# Substitution by substitution: a minibinder for a Salinimicrobium sigma factor sensor

The target is the sensor of ECF-type sigma factor from Salinimicrobium.

Target sequence, possibly one domain of the protein: MKKLIFLFLLLLGSMTSQAQDRDEHREKIKALKTAHITEGLDLTTKEAEQFWPIYNEFQEKRRDLYRRERADIENLECMSEDEATGKLNEYVEIEKQDFLLKKQYYRDLRQIFSAKKIMQLKQLEDEFNRKLMREYRSRRENSQK

Starting minibinder: GPEDVTDEDIEEMALKLLFLYELFAAYEDKGDEEKVKETKQKIEANMEYVEKNYSEEQQAELLDAMKRNGFGDELSLLFAALL

The predicted pose of the binder on its target:
Amino acid sequence: MKKLIFLFLLLLGSMTSQAQDRDEHREKIKALKTAHITEGLDLTTKEAEQFWPIYNEFQEKRRDLYRRERADIENLECMSEDEATGKLNEYVEIEKQDFLLKKQYYRDLRQIFSAKKIMQLKQLEDEFNRKLMREYRSRRENSQK
Amino acid sequence: GPEDVTDEDIEEMALKLLFLYELFAAYEDKGDEEKVKETKQKIEANMEYVEKNYSEEQQAELLDAMKRNGFGDELSLLFAALL
Repeated sequence: MKKLIFLFLLLLGSMTSQAQDRDEHREKIKALKTAHITEGLDLTTKEAEQFWPIYNEFQEKRRDLYRRERADIENLECMSEDEATGKLNEYVEIEKQDFLLKKQYYRDLRQIFSAKKIMQLKQLEDEFNRKLMREYRSRRENSQK
Repeated sequence: GPEDVTDEDIEEMALKLLFLYELFAAYEDKGDEEKVKETKQKIEANMEYVEKNYSEEQQAELLDAMKRNGFGDELSLLFAALL
């Protein structure tokens, strides 16, 4: 009885530990991205207080928009022609909403940044993604040795 | 090798990786840890193929293709899932 309860608790702890590790790692990556952009744009404290709410809200809204897009992707095999037509119309609507989100986002950024500084932001985002790709390759090379 | 990789191949890989990431995220939302692991392994297999067969320039083009298909923030999240 006590051994079975103890084993069950160990299994539950292991499962939650894996999800917790992914969340912690995700937060570390977000912190690195935040530091990369803050340093690269040379943000003052006041600029950071204005910028990060705008940036984070845009990313959240885009993420939610694409979550809608993927909601039924596993059911394609059972999808009727009418359902597929509706799905294609939804994809077109999602692209329209994404455009409107981007348009509002750049208007909000233009209240605090020059266009050149916004282009720097885009460059820093690209640089960060390339750094992550190189880090992934480096870890795989060391793991295979 | 890099000489065998076309622009069409890079675009196809970008869509595959984004599709796999969307599945990964959906399984995470559902708490289906077995499917999370399986989907992560598929992403890793495709990333290994890219590492071995794409030049550094072609890898940058892959990232650009993913961004063009609407997934700027998803690129960072994809790598967070892998690292």

All structures and binding changes here are a model's predictions for each variant, not measurements.

## 1. F79Y and L83H

Q: What do F79Y in binder helix 4 and L83H at the C-terminus do together?

A: Predicted binding is sharply reduced, and the starting design remains the incumbent. F79 lies against target L132 and M133, while L83 meets target H25, E135, Y136 and R139. Added polarity may disturb this packing, but the variant cannot be placed reliably, and neither substitution can be singled out.

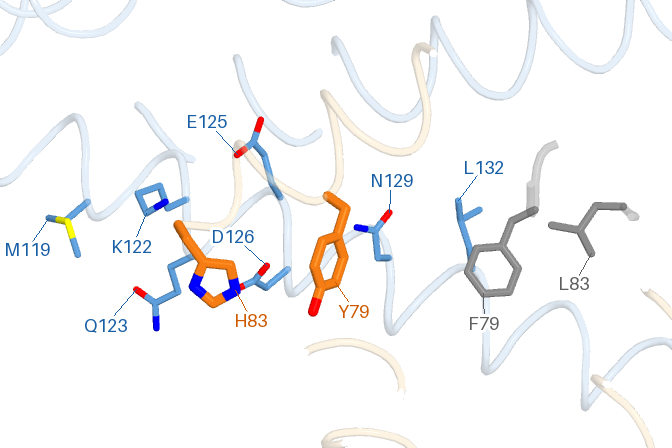
L83H and F79Y, laid onto the earlier design's pose near target D126, N129 and L132, with old side chains gray, new ones orange and target residues blue. Dashes in these pictures mark polar contacts in a single prediction; some don't hold up in repeat predictions, and the text doesn't count them.

## 2. F71K

Q: How does the binder loop substitution F71K fare?

A: It ranks better and becomes the incumbent. The phenylalanine has no stable partner on the target, whereas lysine rests against target Y66 and forms a salt bridge with E95. Its long hydrocarbon stem and positive tip plausibly suit an aromatic ring beside an acid.

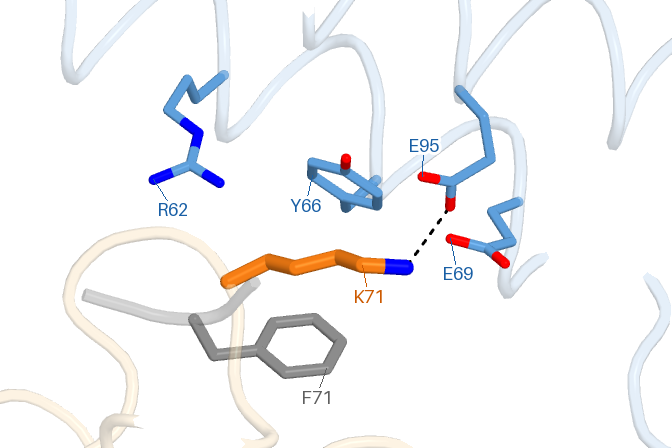
F71K with target R62, Y66, E69 and E95.

## 3. A26L and K71E

Q: What happens with A26L in helix 1 and K71E in the loop?

A: Computed binding goes down steeply, so both are dropped. No dependable bound arrangement emerges. Glutamate could repel target E95, the lysine's partner, and leucine could crowd target R70 where the small alanine fits.

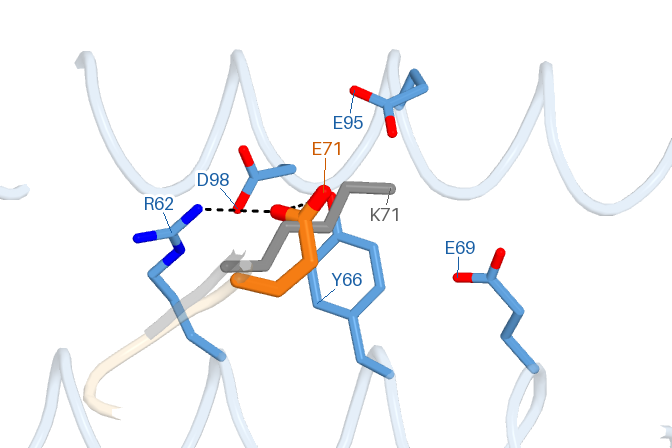
K71E with target Y66, E69, E95 and D98.

## 4. F79I

Q: What is the effect of F79I in helix 4?

A: The variant underperforms in silico, and F79 stays. Isoleucine still touches target L132 and M133 but misses Y136, while binder L77 and A80 lose contact with target R26. The larger ring probably fills this hydrophobic patch more fully.

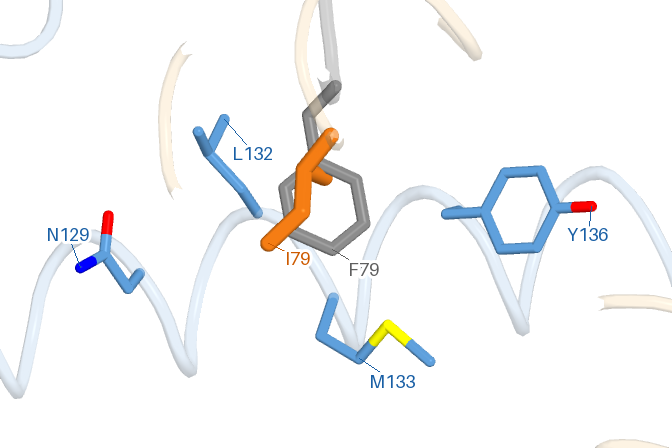
F79I with target L132, M133 and Y136.

## 5. L75V

Q: How does L75V, a shorter side chain in helix 4, compare?

A: Predicted binding is improved, and V75 is carried forward. Leucine and valine both sit against target N129, and binder Q59 loses its packing against target R137, so the contacts do not explain the gain.

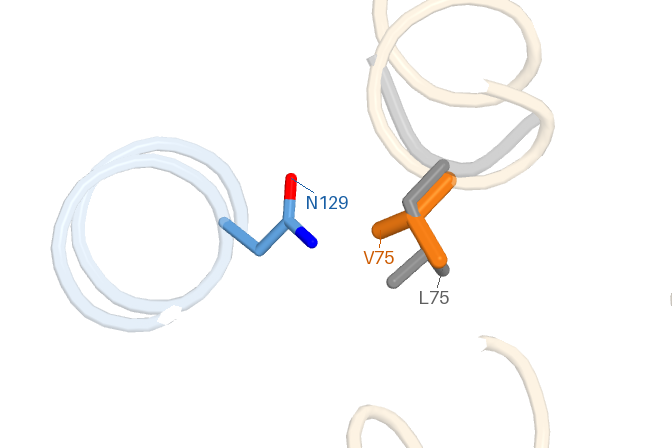
L75V beside target N129.

## 6. K52Y

Q: What does K52Y do in helix 2?

A: The ranking is about the same, so the incumbent holds. Tyrosine removes a positive charge near target R140 but finds no lasting contact of its own. That possible repulsion seems to cost little.

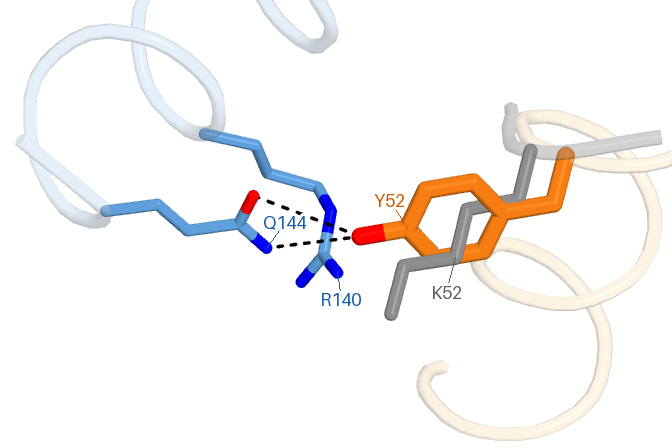
K52Y with target R140 and Q144.

## 7. E33D

Q: How does the design respond to E33D in helix 2?

A: It ranks worse, and E33 is kept. Glutamate forms a salt bridge with target R22, whereas aspartate, one methylene shorter, only grazes target M15. Binder E28 also loses its packing against that arginine. Since the charge is the same, reach is the likely issue.

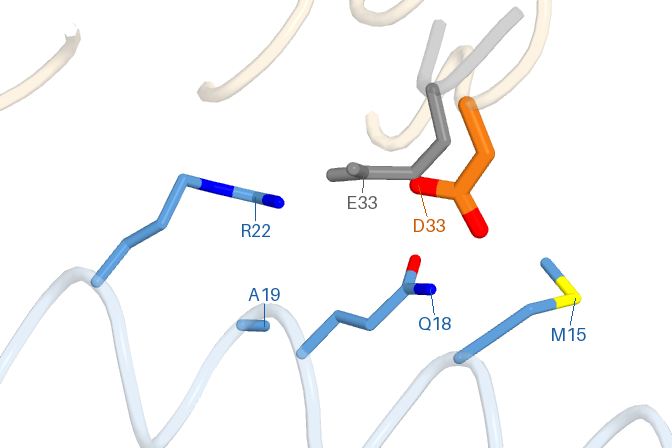
E33D with target M15, Q18, A19 and R22.

## 8. E48K and L82Q

Q: What comes of pairing E48K in helix 2 with L82Q in helix 4?

A: The pair ranks far worse and is discarded. In the incumbent, E48 forms a salt bridge with target R140, and L82 leans on target Y136. Charge repulsion and lost hydrophobic packing are both plausible causes, but the modelled complex is too uncertain to read.

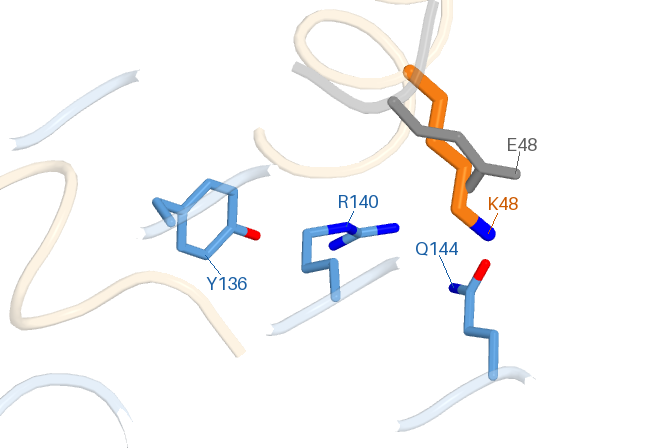
E48K with target Y136, R140 and Q144.

## 9. E48D and V50Y

Q: Where do E48D and V50Y, both in helix 2, leave the design?

A: Computed binding goes down, and neither is retained. Aspartate keeps the salt bridge to target R140 but no longer nestles against it. Tyrosine presses on target M133, which valine only brushes, while binder M47 loses that contact. The bulky ring may simply displace a neighbor, though the two effects cannot be separated.

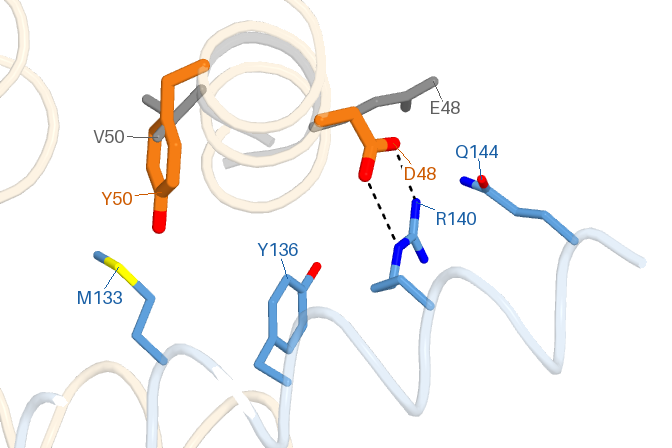
E48D and V50Y with target M133, Y136 and R140.

## 10. E22R and K67N

Q: How do E22R in helix 1 and K67N in helix 3 perform?

A: Together they outperform the incumbent in silico and are carried forward. Binder position 22 only skims the target near R70, before and after. Position 67 trades salt bridges with target E125 and D126 for packing against D126 and a hydrogen bond to N129. The compact amide may fit better, but either substitution could be responsible.

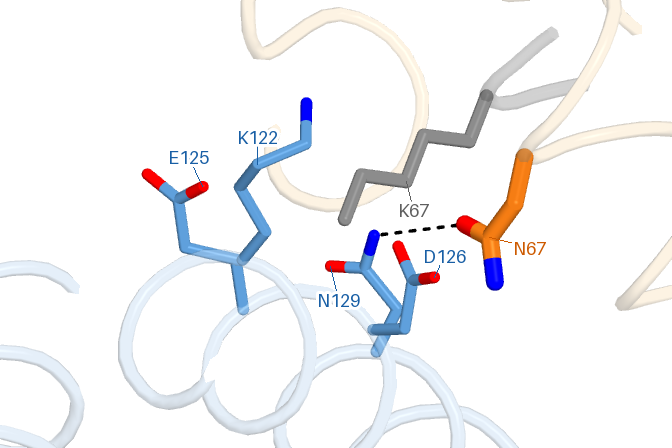
K67N with target K122, E125, D126 and N129.

## 11. F19I and L82F

Q: What follows from F19I in helix 1 plus L82F in helix 4?

A: Predicted binding is greatly reduced, leaving the incumbent in place. Isoleucine gives up F19's contact with target I73. F82 still meets target Y136, although a rigid ring may fit there less comfortably than leucine. The contacts alone do not account for so large a drop.

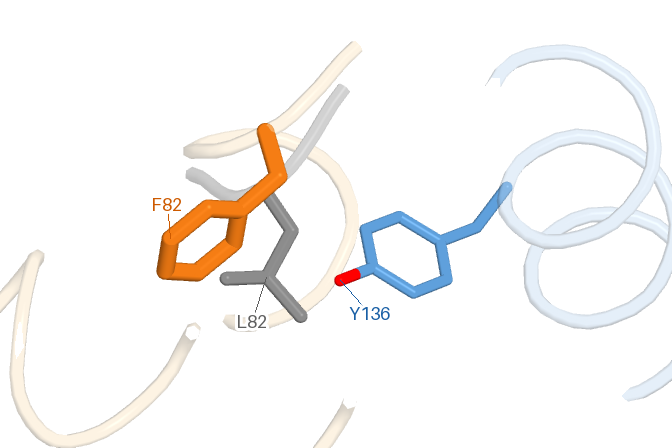
L82F beside target Y136.

## 12. E28A and L82E

Q: How does E28A in helix 1 combine with L82E in helix 4?

A: This variant underperforms heavily in silico and is set aside. Alanine still touches target R22 but cannot form E28's salt bridges to target R22 and R26. Position 82, now charged, leaves target Y136 for H25. Either loss could matter.

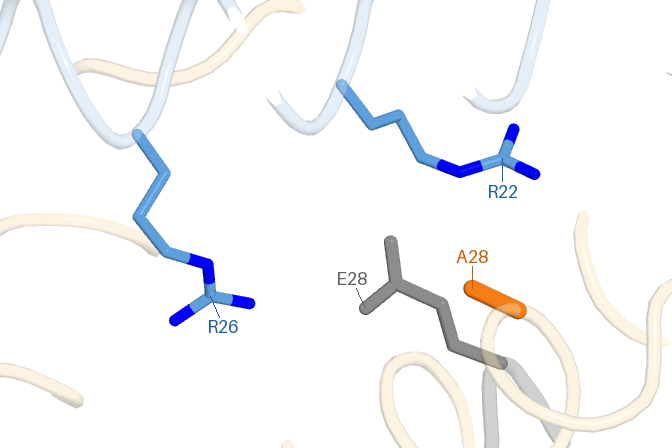
E28A with target R22 and R26.

## 13. F24Y

Q: What does adding a hydroxyl through F24Y do in helix 1?

A: Predicted binding is essentially unchanged, and F24 remains. Both rings make only glancing contact with target R22, so the hydroxyl appears to have little to work with.

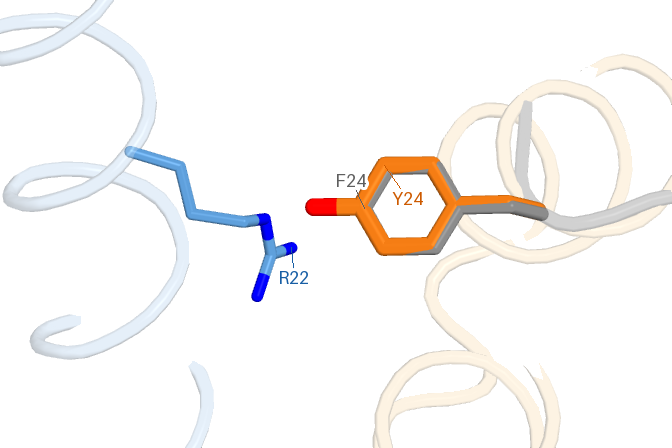
F24Y beside target R22.

## 14. G31F

Q: How does G31F, a much larger residue in a binder loop, rank?

A: It is roughly level with the incumbent and is not adopted. Neither residue engages the target consistently. Elsewhere, binder Y27 regains a hydrogen bond to target E74, without evident benefit.

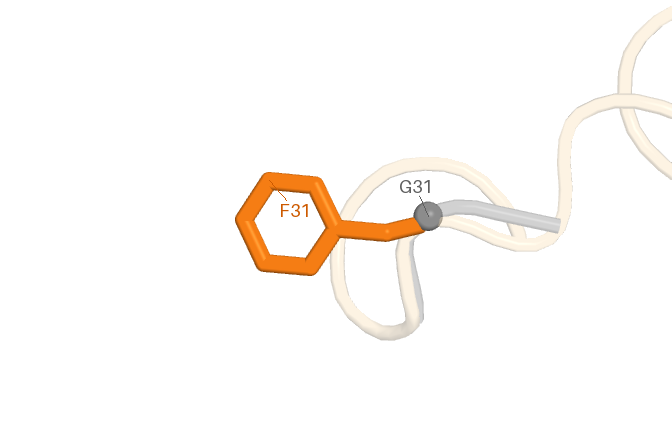
G31F, with no target residue close enough to draw.

## 15. F79V

Q: What happens with F79V in helix 4?

A: Computed binding goes down, so phenylalanine stays. Valine retains the contacts with target L132 and M133, but others lapse, including binder E56's salt bridge to target R137. As with isoleucine, a smaller, branched side chain probably covers the patch less well, and both are also less suited to a helix.

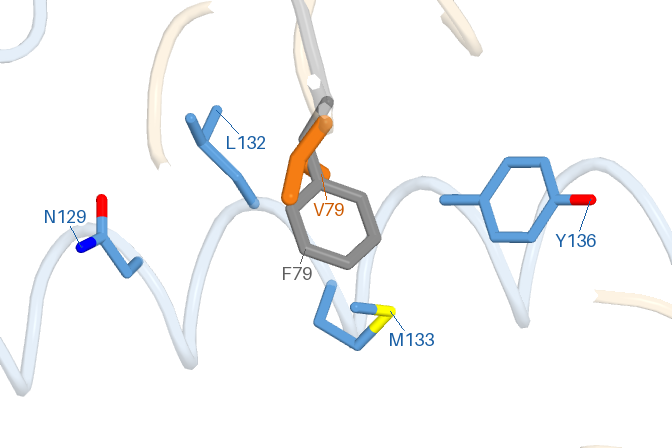
F79V with target L132, M133 and Y136.

## 16. E48Q

Q: What is the result of removing a charge with E48Q in helix 2?

A: Computed binding holds about steady, and the incumbent stands. Glutamine loses the salt bridge to target R140 but still lies along its side chain, suggesting that the negative charge is dispensable here.

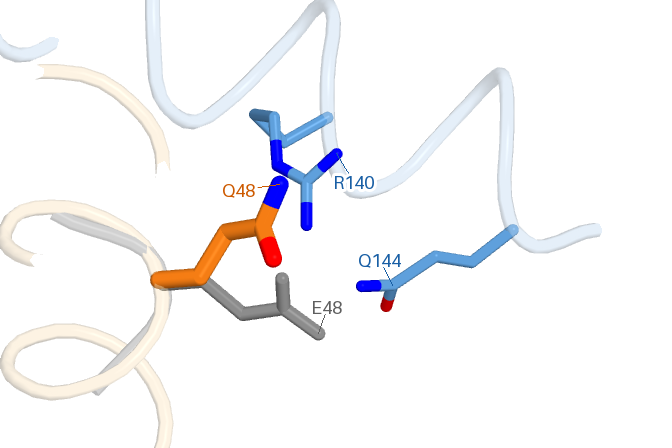
E48Q with target R140 and Q144.

## 17. F19K and E28D

Q: How do F19K and E28D, both in helix 1, fare?

A: They rank about the same as the incumbent, and neither is kept. Lysine loses contact with target I73, while aspartate preserves the salt bridges to target R22 and R26 despite lying near target D23. Unless the effects cancel, F19 matters little, which casts suspicion on L82F in variant 11.

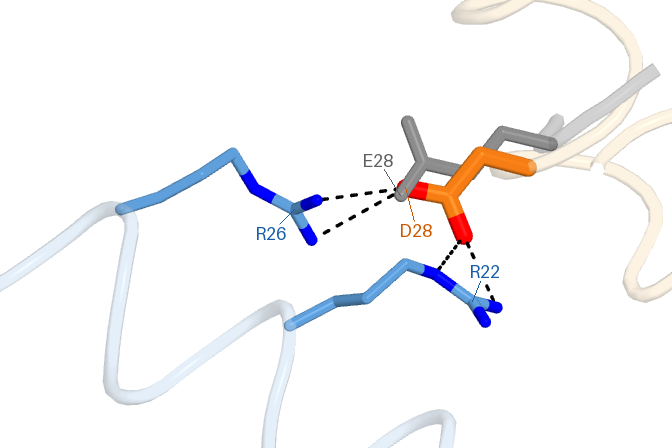
E28D with target R22 and R26.

## 18. Y27N

Q: What does Y27N change in helix 1?

A: Predicted binding hardly moves, and Y27 is retained. Tyrosine rests against target E74, while the shorter asparagine has no regular partner. That contact seems to contribute little.

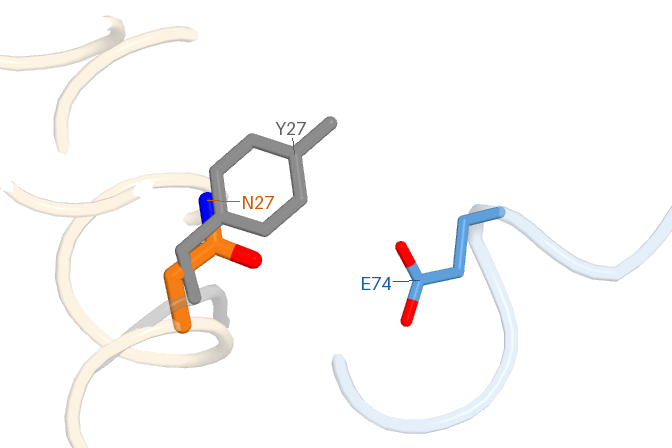
Y27N beside target E74.

## 19. E51L and L63V

Q: What do E51L in helix 2 and L63V in helix 3 do together?

A: Computed binding goes up, making this the incumbent. E51 forms a salt bridge with target R140 but sits near the like-charged E141. Leucine instead settles against target Y136, R137 and R140, plausibly using the ring and the arginines' hydrocarbon stems. Position 63 keeps its contacts with target N129, R130 and M133, while binder M47 and F79 regain target M133 and Y136, respectively. The contacts point toward L51, but neither substitution is tested alone.

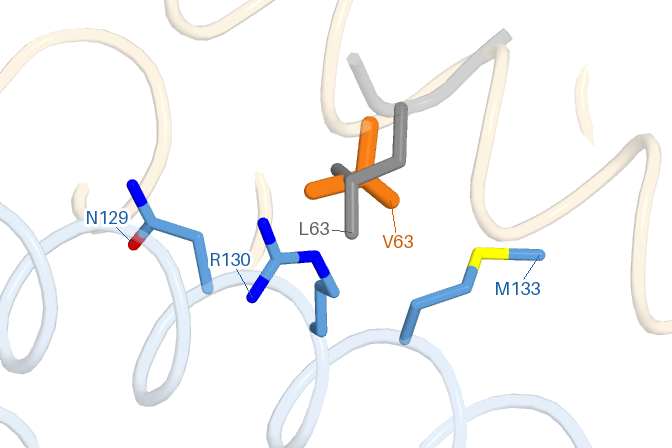
L63V with target N129, R130 and M133.

## The resulting design

The best design carries E22R, E51L, L63V, K67N, F71K and L75V. It ranks far better than the start, and its interface is predicted with confidence.

Final sequence: GPEDVTDEDIEEMALKLLFLYRLFAAYEDKGDEEKVKETKQKIEANMEYVLKNYSEEQQAELVDAMNRNGKGDEVSLLFAALL

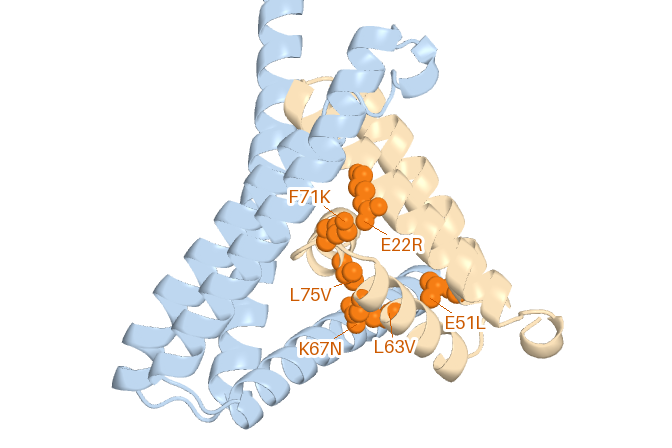
The whole final complex, with the target pale blue, the binder pale orange and side chains that differ from the start as orange spheres.

## What this target wants from a binder

The predictions favor hydrophobic coverage of target L132, M133 and Y136, supplied by binder M47, L51, V63, F79, L82 and L83. Position 79 prefers phenylalanine to isoleucine or valine. Leucine looks safest at 82, since every variant replacing it ranks far worse, though each carries a second substitution.

Around that patch, they favor polar side chains of suitable charge and length: glutamate at binder 33 for target R22, probably either acid at 28 for target R22 and R26, and lysine at 71 for target Y66 and E95. Near target N129, valine outranks leucine at binder 75, and asparagine at 67 belongs to a favored pair.

The changes to avoid, by these predictions, are shrinking binder F79 or shortening E33 and, less certainly, replacing L82, adding polarity at 79 and 83, or reversing the charge at 48 or 71. The substitutions tried at 24, 27, 31 and 52 make little computed difference.